A lysine at the end of a strand, just ahead of a loop bearing serine, arginine and histidine, marked one edge of this site. The target was the UPF0235 protein EUA63_04490 from Candidatus Saccharibacteria, and the binder was an antibody Fv. All structures and outcomes here came from computed predictions, and no affinity was measured.

Target sequence: MKISVHLKPNSRHREEVVVGDDGVLTVYIKAPAIEGRANAAAVKLLAKHFGVAPSKVKLVRGTSSKYKLFDIDRSD

Starting Fv: VH: QVQLVQSGAEVKKPGASVKVSCKASGYTEDYAIFHWVRQAPGQGLEWMGRIIESSGDTKYAPRLQDRVTMTRDTSTSTVYMELSSLRSEDTAVYYCARNEFPMNDYWGQGTTVTVSS VL: DVVMTQSPLSLPVTLGQPASISCKSSQSVEDYYGDNKLNWFQQRPGQSPRRLIYEASNRASGVPDRFSGSGSGTDFTLKISRVEAEDVGVYYCMQTLQSPLTFGQGTRLEIK

This is the structural model for those sequences.
Amino acid sequence: MKISVHLKPNSRHREEVVVGDDGVLTVYIKAPAIEGRANAAAVKLLAKHFGVAPSKVKLVRGTSSKYKLFDIDRSD
Amino acid sequence: QVQLVQSGAEVKKPGASVKVSCKASGYTEDYAIFHWVRQAPGQGLEWMGRIIESSGDTKYAPRLQDRVTMTRDTSTSTVYMELSSLRSEDTAVYYCARNEFPMNDYWGQGTTVTVSS
Amino acid sequence: DVVMTQSPLSLPVTLGQPASISCKSSQSVEDYYGDNKLNWFQQRPGQSPRRLIYEASNRASGVPDRFSGSGSGTDFTLKISRVEAEDVGVYYCMQTLQSPLTFGQGTRLEIK
Repeated sequence: MKISVHLKPNSRHREEVVVGDDGVLTVYIKAPAIEGRANAAAVKLLAKHFGVAPSKVKLVRGTSSKYKLFDIDRSD
Repeated sequence: QVQLVQSGAEVKKPGASVKVSCKASGYTEDYAIFHWVRQAPGQGLEWMGRIIESSGDTKYAPRLQDRVTMTRDTSTSTVYMELSSLRSEDTAVYYCARNEFPMNDYWGQGTTVTVSS
Repeated sequence: DVVMTQSPLSLPVTLGQPASISCKSSQSVEDYYGDNKLNWFQQRPGQSPRRLIYEASNRASGVPDRFSGSGSGTDFTLKISRVEAEDVGVYYCMQTLQSPLTFGQGTRLEIK
């Protein structure tokens, strides 16, 4: 499953995945905007949200610092 | 290329229900947000609600929430909007729209629903 | 509900001239991350709407660069740098910050 998310690094909020009123997924992470750290934290949070192992969640595209495309393998 | 094909036009009497389908094809993103938007003759656009295809989660416009139900069938890539207790003011073109946030937005051709006695 | 108010409601324009459409919201449509959840749509005669602008200023895929969006908070503007015949239609702003998601009343663009 390919999914675009709104990624928010350096958050003062607890780390979570939130579905907005418009249905857009926002991933709040405390990690800094250094792409490797932010992406790793987002992988863990998305894995928890979708109930899969972290190895099932892969970053596909992240050319924009705000919007990331992830591939989530939901096959068991 | 993404295509959204809606079910055909409907003529209904007051008090009936209508169920409009929207079948999506040709997309590469699986987390899709389907919005339903209607447009009464000569009027502007009104948001009715949205459904997240993967989870079935819905959010409805409060003034319609007692009459609108949105569902999906993931096996056929189809979303549905059902509006009950129809009134003459529900006469409109009903659009489904698939949002692949942030950059892409795809709309069905519209379904005309006419409510007349 | 967040009320979206467009002006003008009718906009006659000479071909090749600029056009500007205002959209004002009854409350801020900026989320607490600083993103303006404001969109612009175009509906050509007899067609379904299409998105032109998302998050106040970003062009959607395939939208010509003569379209631009600006503004923040409660005040937003759509500009067309040089109006073409294909630009005839109705333009809507839409806030997507909070339910119910709401459109402006529309601005009808016509060639005079």

H: and L: denote the heavy and light chains, each numbered sequentially, and unprefixed residues belong to the target. In the starting design, which served as the first baseline, CDR-L1 faced that lysine, Lys8. CDR-H1 ran along the target's first strand, CDR-H3 lay against Tyr67, and CDR-H2 and CDR-L3 met the loop around Asp21.

With isoleucine in place of H:Pro102, the first mutant was about as likely to bind as the baseline, by the model. The proline had rested on Tyr67, whereas isoleucine reached His6, apparently an even exchange. Proline stayed.

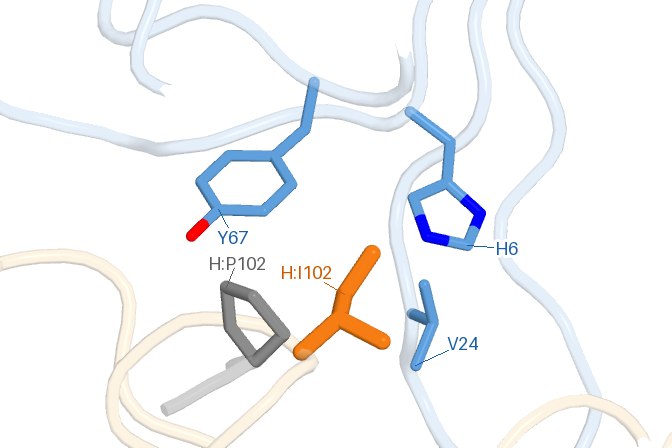
Isoleucine in place of H:Pro102 near His6 and Tyr67, with the old side chain gray, the new one orange and target residues blue. In every panel, a dashed line is a polar contact in that particular model; only those that persist from model to model count as bonds in the text.

Aspartate in place of L:Tyr33 made binding more likely in the model. The tyrosine had lain against Lys8, His13 and Tyr28. Aspartate gave up the latter two, but formed a salt bridge with Lys8 and a hydrogen bond to Ser11, while L:Asp31 also paired with Lys8. Complementary charge seemed worth more here than aromatic surface. This mutant became the baseline.

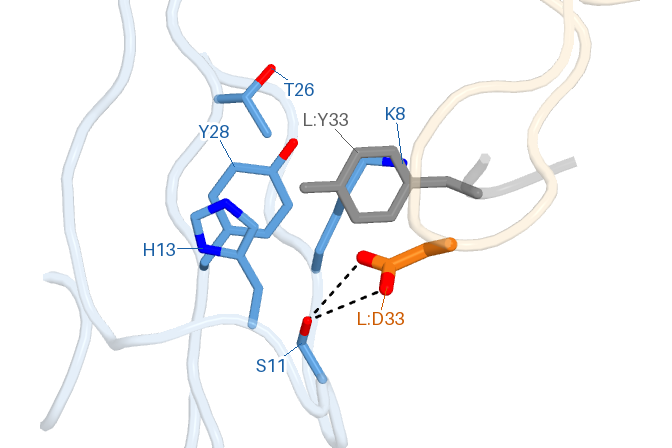
Aspartate in place of L:Tyr33, with Lys8, Ser11, His13 and Tyr28.

Serine in place of H:Tyr31, aspartate in place of H:Ile52 and phenylalanine in place of L:Leu101 gave a mutant predicted to be far less likely to bind. Serine lost the tyrosine's backbone pairing with Lys2 and its hold on Ile3 and Leu25, and aspartate found no lasting partner. Although phenylalanine added contact with Asp21, a looser grip on the first strand probably outweighed it. The mutations were dropped.

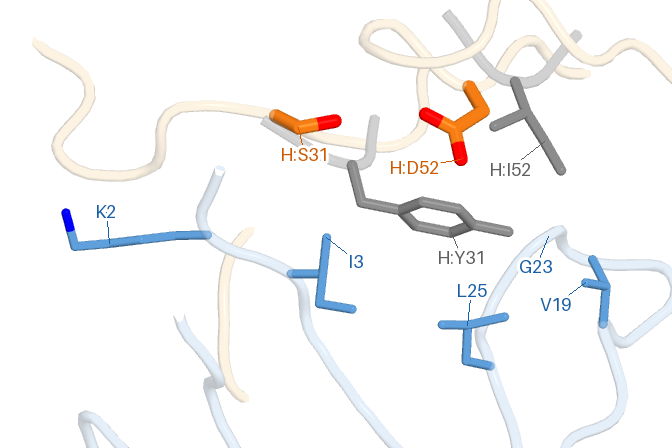
Serine in place of H:Tyr31 and aspartate in place of H:Ile52, with Lys2, Ile3, Gly23 and Leu25.

Next came aspartate in place of H:Tyr31, tyrosine in place of H:Ser54 and threonine in place of L:Asn58, a combination more likely to bind, by the model. H:Asp31 also let go of Ile3 and Leu25, but kept the backbone bond to Lys2. Where serine had made no lasting contact, H:Tyr54 settled against Met1, Ile3 and Phe50; L:Thr58 stayed off the target. Covering that hydrophobic patch plausibly helped, though this mutant did not isolate it. All three mutations entered the baseline.

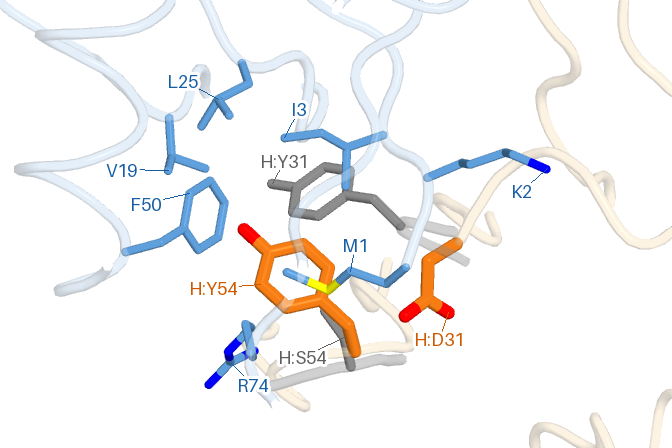
Aspartate in place of H:Tyr31 and tyrosine in place of H:Ser54, with Met1, Lys2, Ile3 and Phe50.

Valine in place of H:Ile33 with alanine in place of L:Ser99 left the predicted likelihood of binding about level. Valine still reached Gly23, though no longer Val24. The hydrogen bond from L:Ser99 to Asp21 used the binder's backbone, so alanine preserved it. Neither mutation was kept.

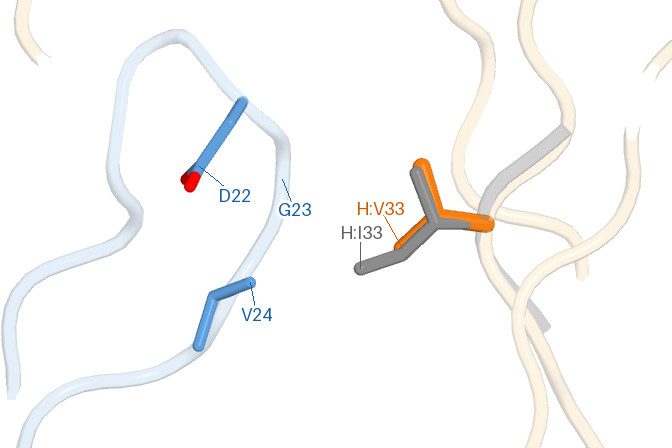
Valine in place of H:Ile33, beside Gly23 and Val24.

Given glutamate in place of H:Asp30 and tyrosine in place of H:Asp31, the Fv was more likely to bind, by the model. The longer acid lay against Leu69, which aspartate had only grazed. The returning tyrosine kept the Lys2 backbone bond and added contact with Met1. Either could have helped by burying more surface, and both joined the baseline.

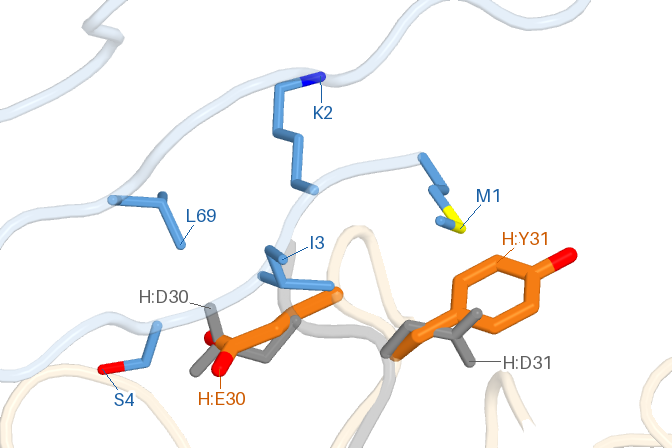
Glutamate in place of H:Asp30 and tyrosine in place of H:Asp31, with Met1, Lys2 and Leu69.

Phenylalanine in place of H:Tyr31, tyrosine in place of H:Phe101 and valine in place of L:Thr96 lowered the modelled likelihood of binding. H:Phe31 held Met1 but lost the Lys2 backbone bond. H:Tyr101 traded contact with Ser4 for a hydrogen bond to the Tyr67 backbone, and valine drew back from Asp22. The cost could not be assigned to one mutation, and the baseline stood.

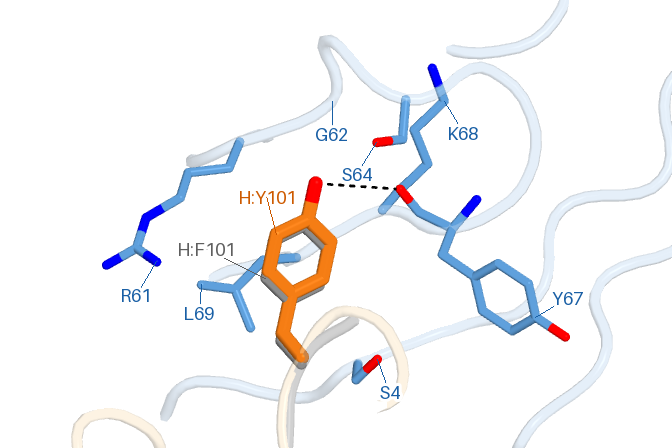
Tyrosine in place of H:Phe101, among Ser4, Arg61, Tyr67, Lys68 and Leu69.

A mutant with serine in place of H:Tyr54, isoleucine in place of H:Pro102 and glycine in place of L:Asp31 was far less likely to bind, by the model. Serine largely vacated the hydrophobic patch, glycine removed a salt bridge to Lys8, and isoleucine held no stable contact. Weakening two separate regions together may explain the size of the drop. The mutant was set aside.

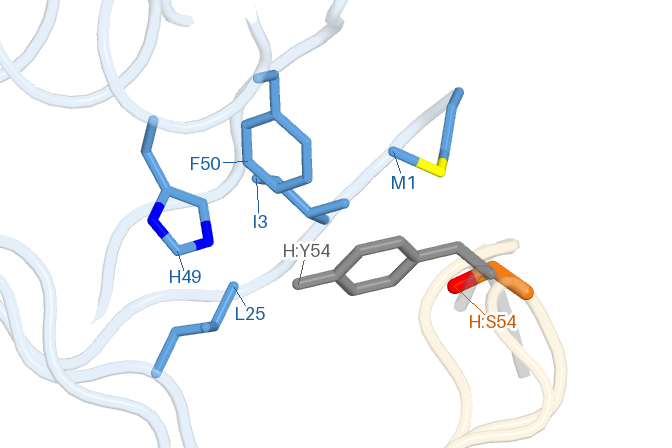
Serine in place of H:Tyr54, facing Met1, Ile3 and Phe50.

Leucine in place of H:Ile52, histidine in place of H:Phe101 and tyrosine in place of L:Gln98 left binding about equally likely in the model. Leucine preserved the Gly23 contact, and tyrosine, like glutamine, only brushed Asp21. Histidine kept Ser4 and Tyr67 but released Arg61, Lys68 and Leu69; the contacts did not explain why this was tolerated. The baseline was unchanged.

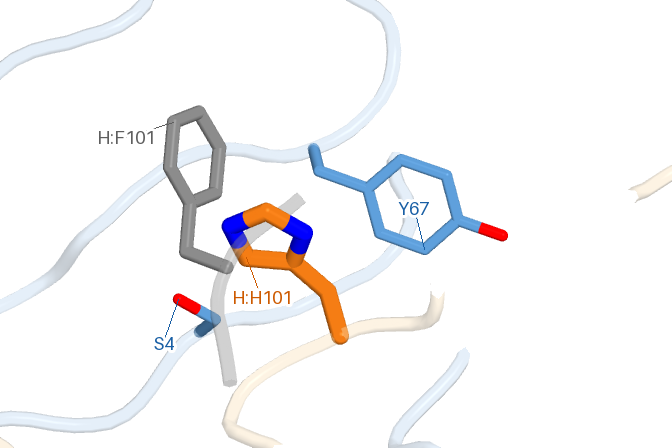
Histidine in place of H:Phe101 near Ser4 and Tyr67, with the old binder superimposed on the new pose.

Serine in place of H:Tyr54, taken alone, made binding less likely in the model. It touched Met1 but could not span Ile3 and Phe50. This isolated the value of the tyrosine, which was retained. The drop was smaller than when H:Ile102 and L:Gly31 accompanied the serine, suggesting that this pair had added a cost.

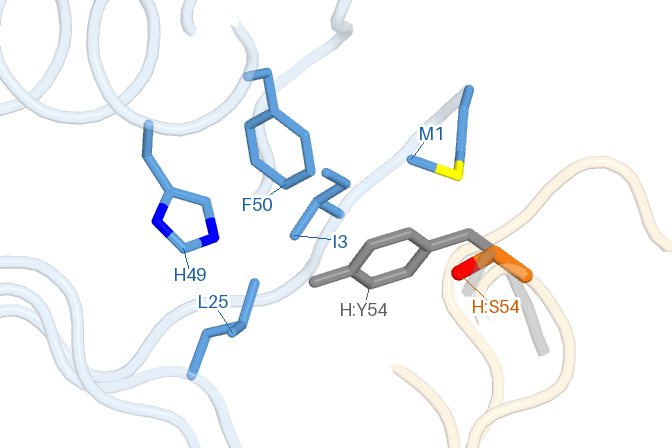
Serine in place of H:Tyr54, with Met1, Ile3, Leu25 and Phe50.

With tryptophan in place of L:Asp35, the Fv was less likely to bind, by the model. The ring still lay against His6 and Lys66, but the salt bridges to Lys8 and Lys66 were gone. Bulk apparently could not replace charge between these lysines, and aspartate stayed.

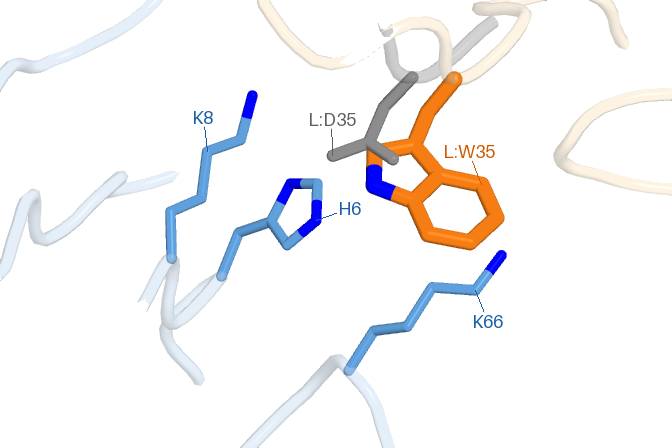
Tryptophan in place of L:Asp35, among His6, Lys8 and Lys66.

Isoleucine in place of H:Pro102, glycine in place of L:Asp31 and serine in place of L:Thr96 reduced the predicted likelihood of binding. Glycine again forfeited a Lys8 salt bridge, while serine withdrew from Asp22, which also lost its pairing with L:Lys37. Isoleucine merely skimmed Ser4 and had been neutral alone earlier, so the light-chain mutations were the likelier cause. None was kept.

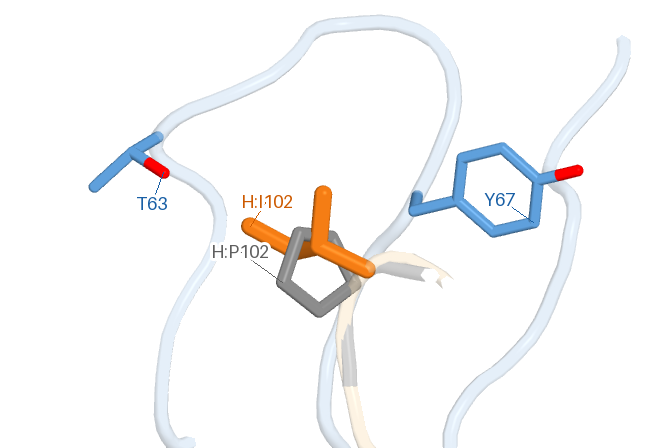
Isoleucine in place of H:Pro102, with Thr63 and Tyr67.

Arginine in place of H:Glu29, lysine in place of H:Glu30 and leucine in place of L:Tyr32 yielded a mutant less likely to bind, by the model. Arginine exchanged the Lys2 salt bridge for a backbone hydrogen bond, lysine left Leu69, and leucine scarcely reached His13. Positive charges beside Lys2 were plausibly unfavorable, though their effect was not isolated. The baseline held.

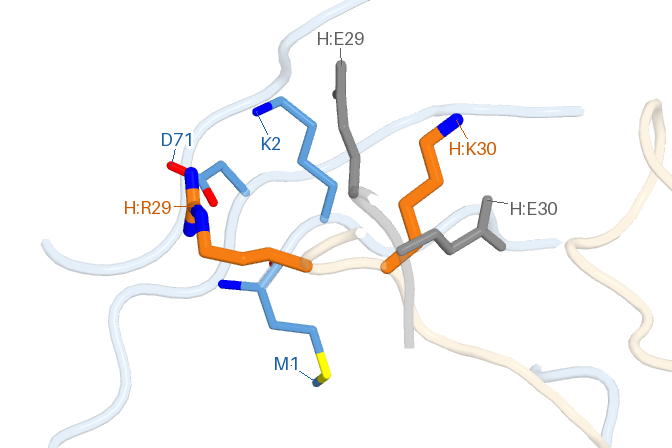
Arginine in place of H:Glu29 and lysine in place of H:Glu30 near Met1, Lys2 and Asp71, with the old binder superimposed on the new pose.

Carrying tyrosine in place of H:Arg50, tryptophan in place of L:Glu55 and tyrosine in place of L:Thr96, the Fv was predicted to be less likely to bind. All three rings touched the target. However, arginine's hydrogen bonds to the Gly20 and Asp21 backbone disappeared, as did glutamate's bonds to Lys66 and Tyr67. Aromatic contact seemed a poor substitute, and the mutations were discarded.

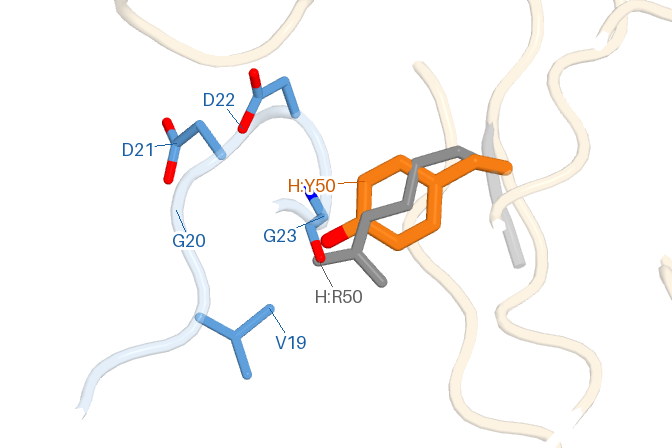
Tyrosine in place of H:Arg50, beside Gly20, Asp21, Asp22 and Gly23.

Leucine in place of H:Pro102, tyrosine in place of L:Asp33 and threonine in place of L:Asp35 made binding far less likely in the model. Leucine, like proline, hardly met the target. Removing both aspartates erased their salt bridges to Lys8, along with the bonds to Lys66 and Ser11, which probably drove the fall. This mutant was not retained.

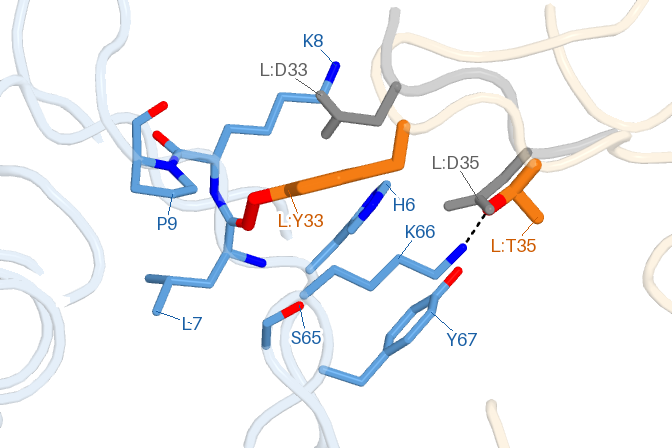
Tyrosine in place of L:Asp33 and threonine in place of L:Asp35 near His6, Lys8 and Lys66, with the old binder superimposed on the new pose.

The best design overall differed from the start by H:Glu30, H:Tyr54, L:Asp33 and L:Thr58. It was far more likely to bind than the starting Fv, by the model, and its interface was confidently predicted.

Final Fv: VH: QVQLVQSGAEVKKPGASVKVSCKASGYTEEYAIFHWVRQAPGQGLEWMGRIIEYSGDTKYAPRLQDRVTMTRDTSTSTVYMELSSLRSEDTAVYYCARNEFPMNDYWGQGTTVTVSS VL: DVVMTQSPLSLPVTLGQPASISCKSSQSVEDYDGDNKLNWFQQRPGQSPRRLIYEASTRASGVPDRFSGSGSGTDFTLKISRVEAEDVGVYYCMQTLQSPLTFGQGTRLEIK

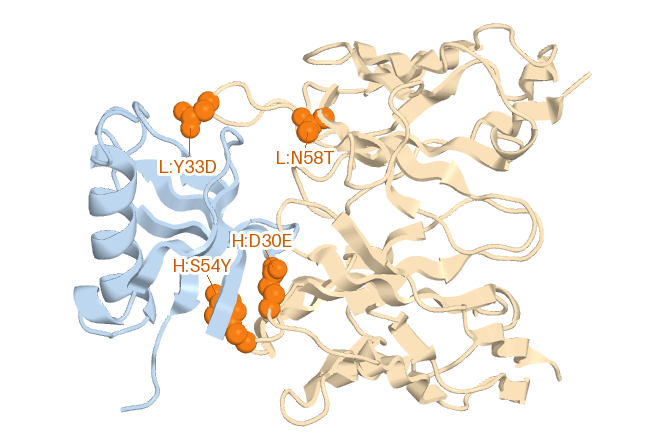
The final complex, with the target pale blue, the binder pale orange and side chains that differ from the start as orange spheres.

The predictions favored acids at L:31, L:33, L:35 and L:55 to meet Lys8 and Lys66, and tyrosine at H:54 to cover Met1, Ile3 and Phe50. Along the first strand they favored glutamates at H:29 and H:30, with H:Tyr31 keeping its backbone paired to Lys2. H:Arg50 supplied hydrogen bonds to the Asp21 loop, and a ring at H:101 lay against Tyr67. Conservative changes at H:33, H:52 and L:99 were tolerated. The changes to avoid, by the model, were trading the lysine-facing acids for neutral side chains, shrinking H:Tyr54 to serine and, less certainly, placing positive charge beside Lys2.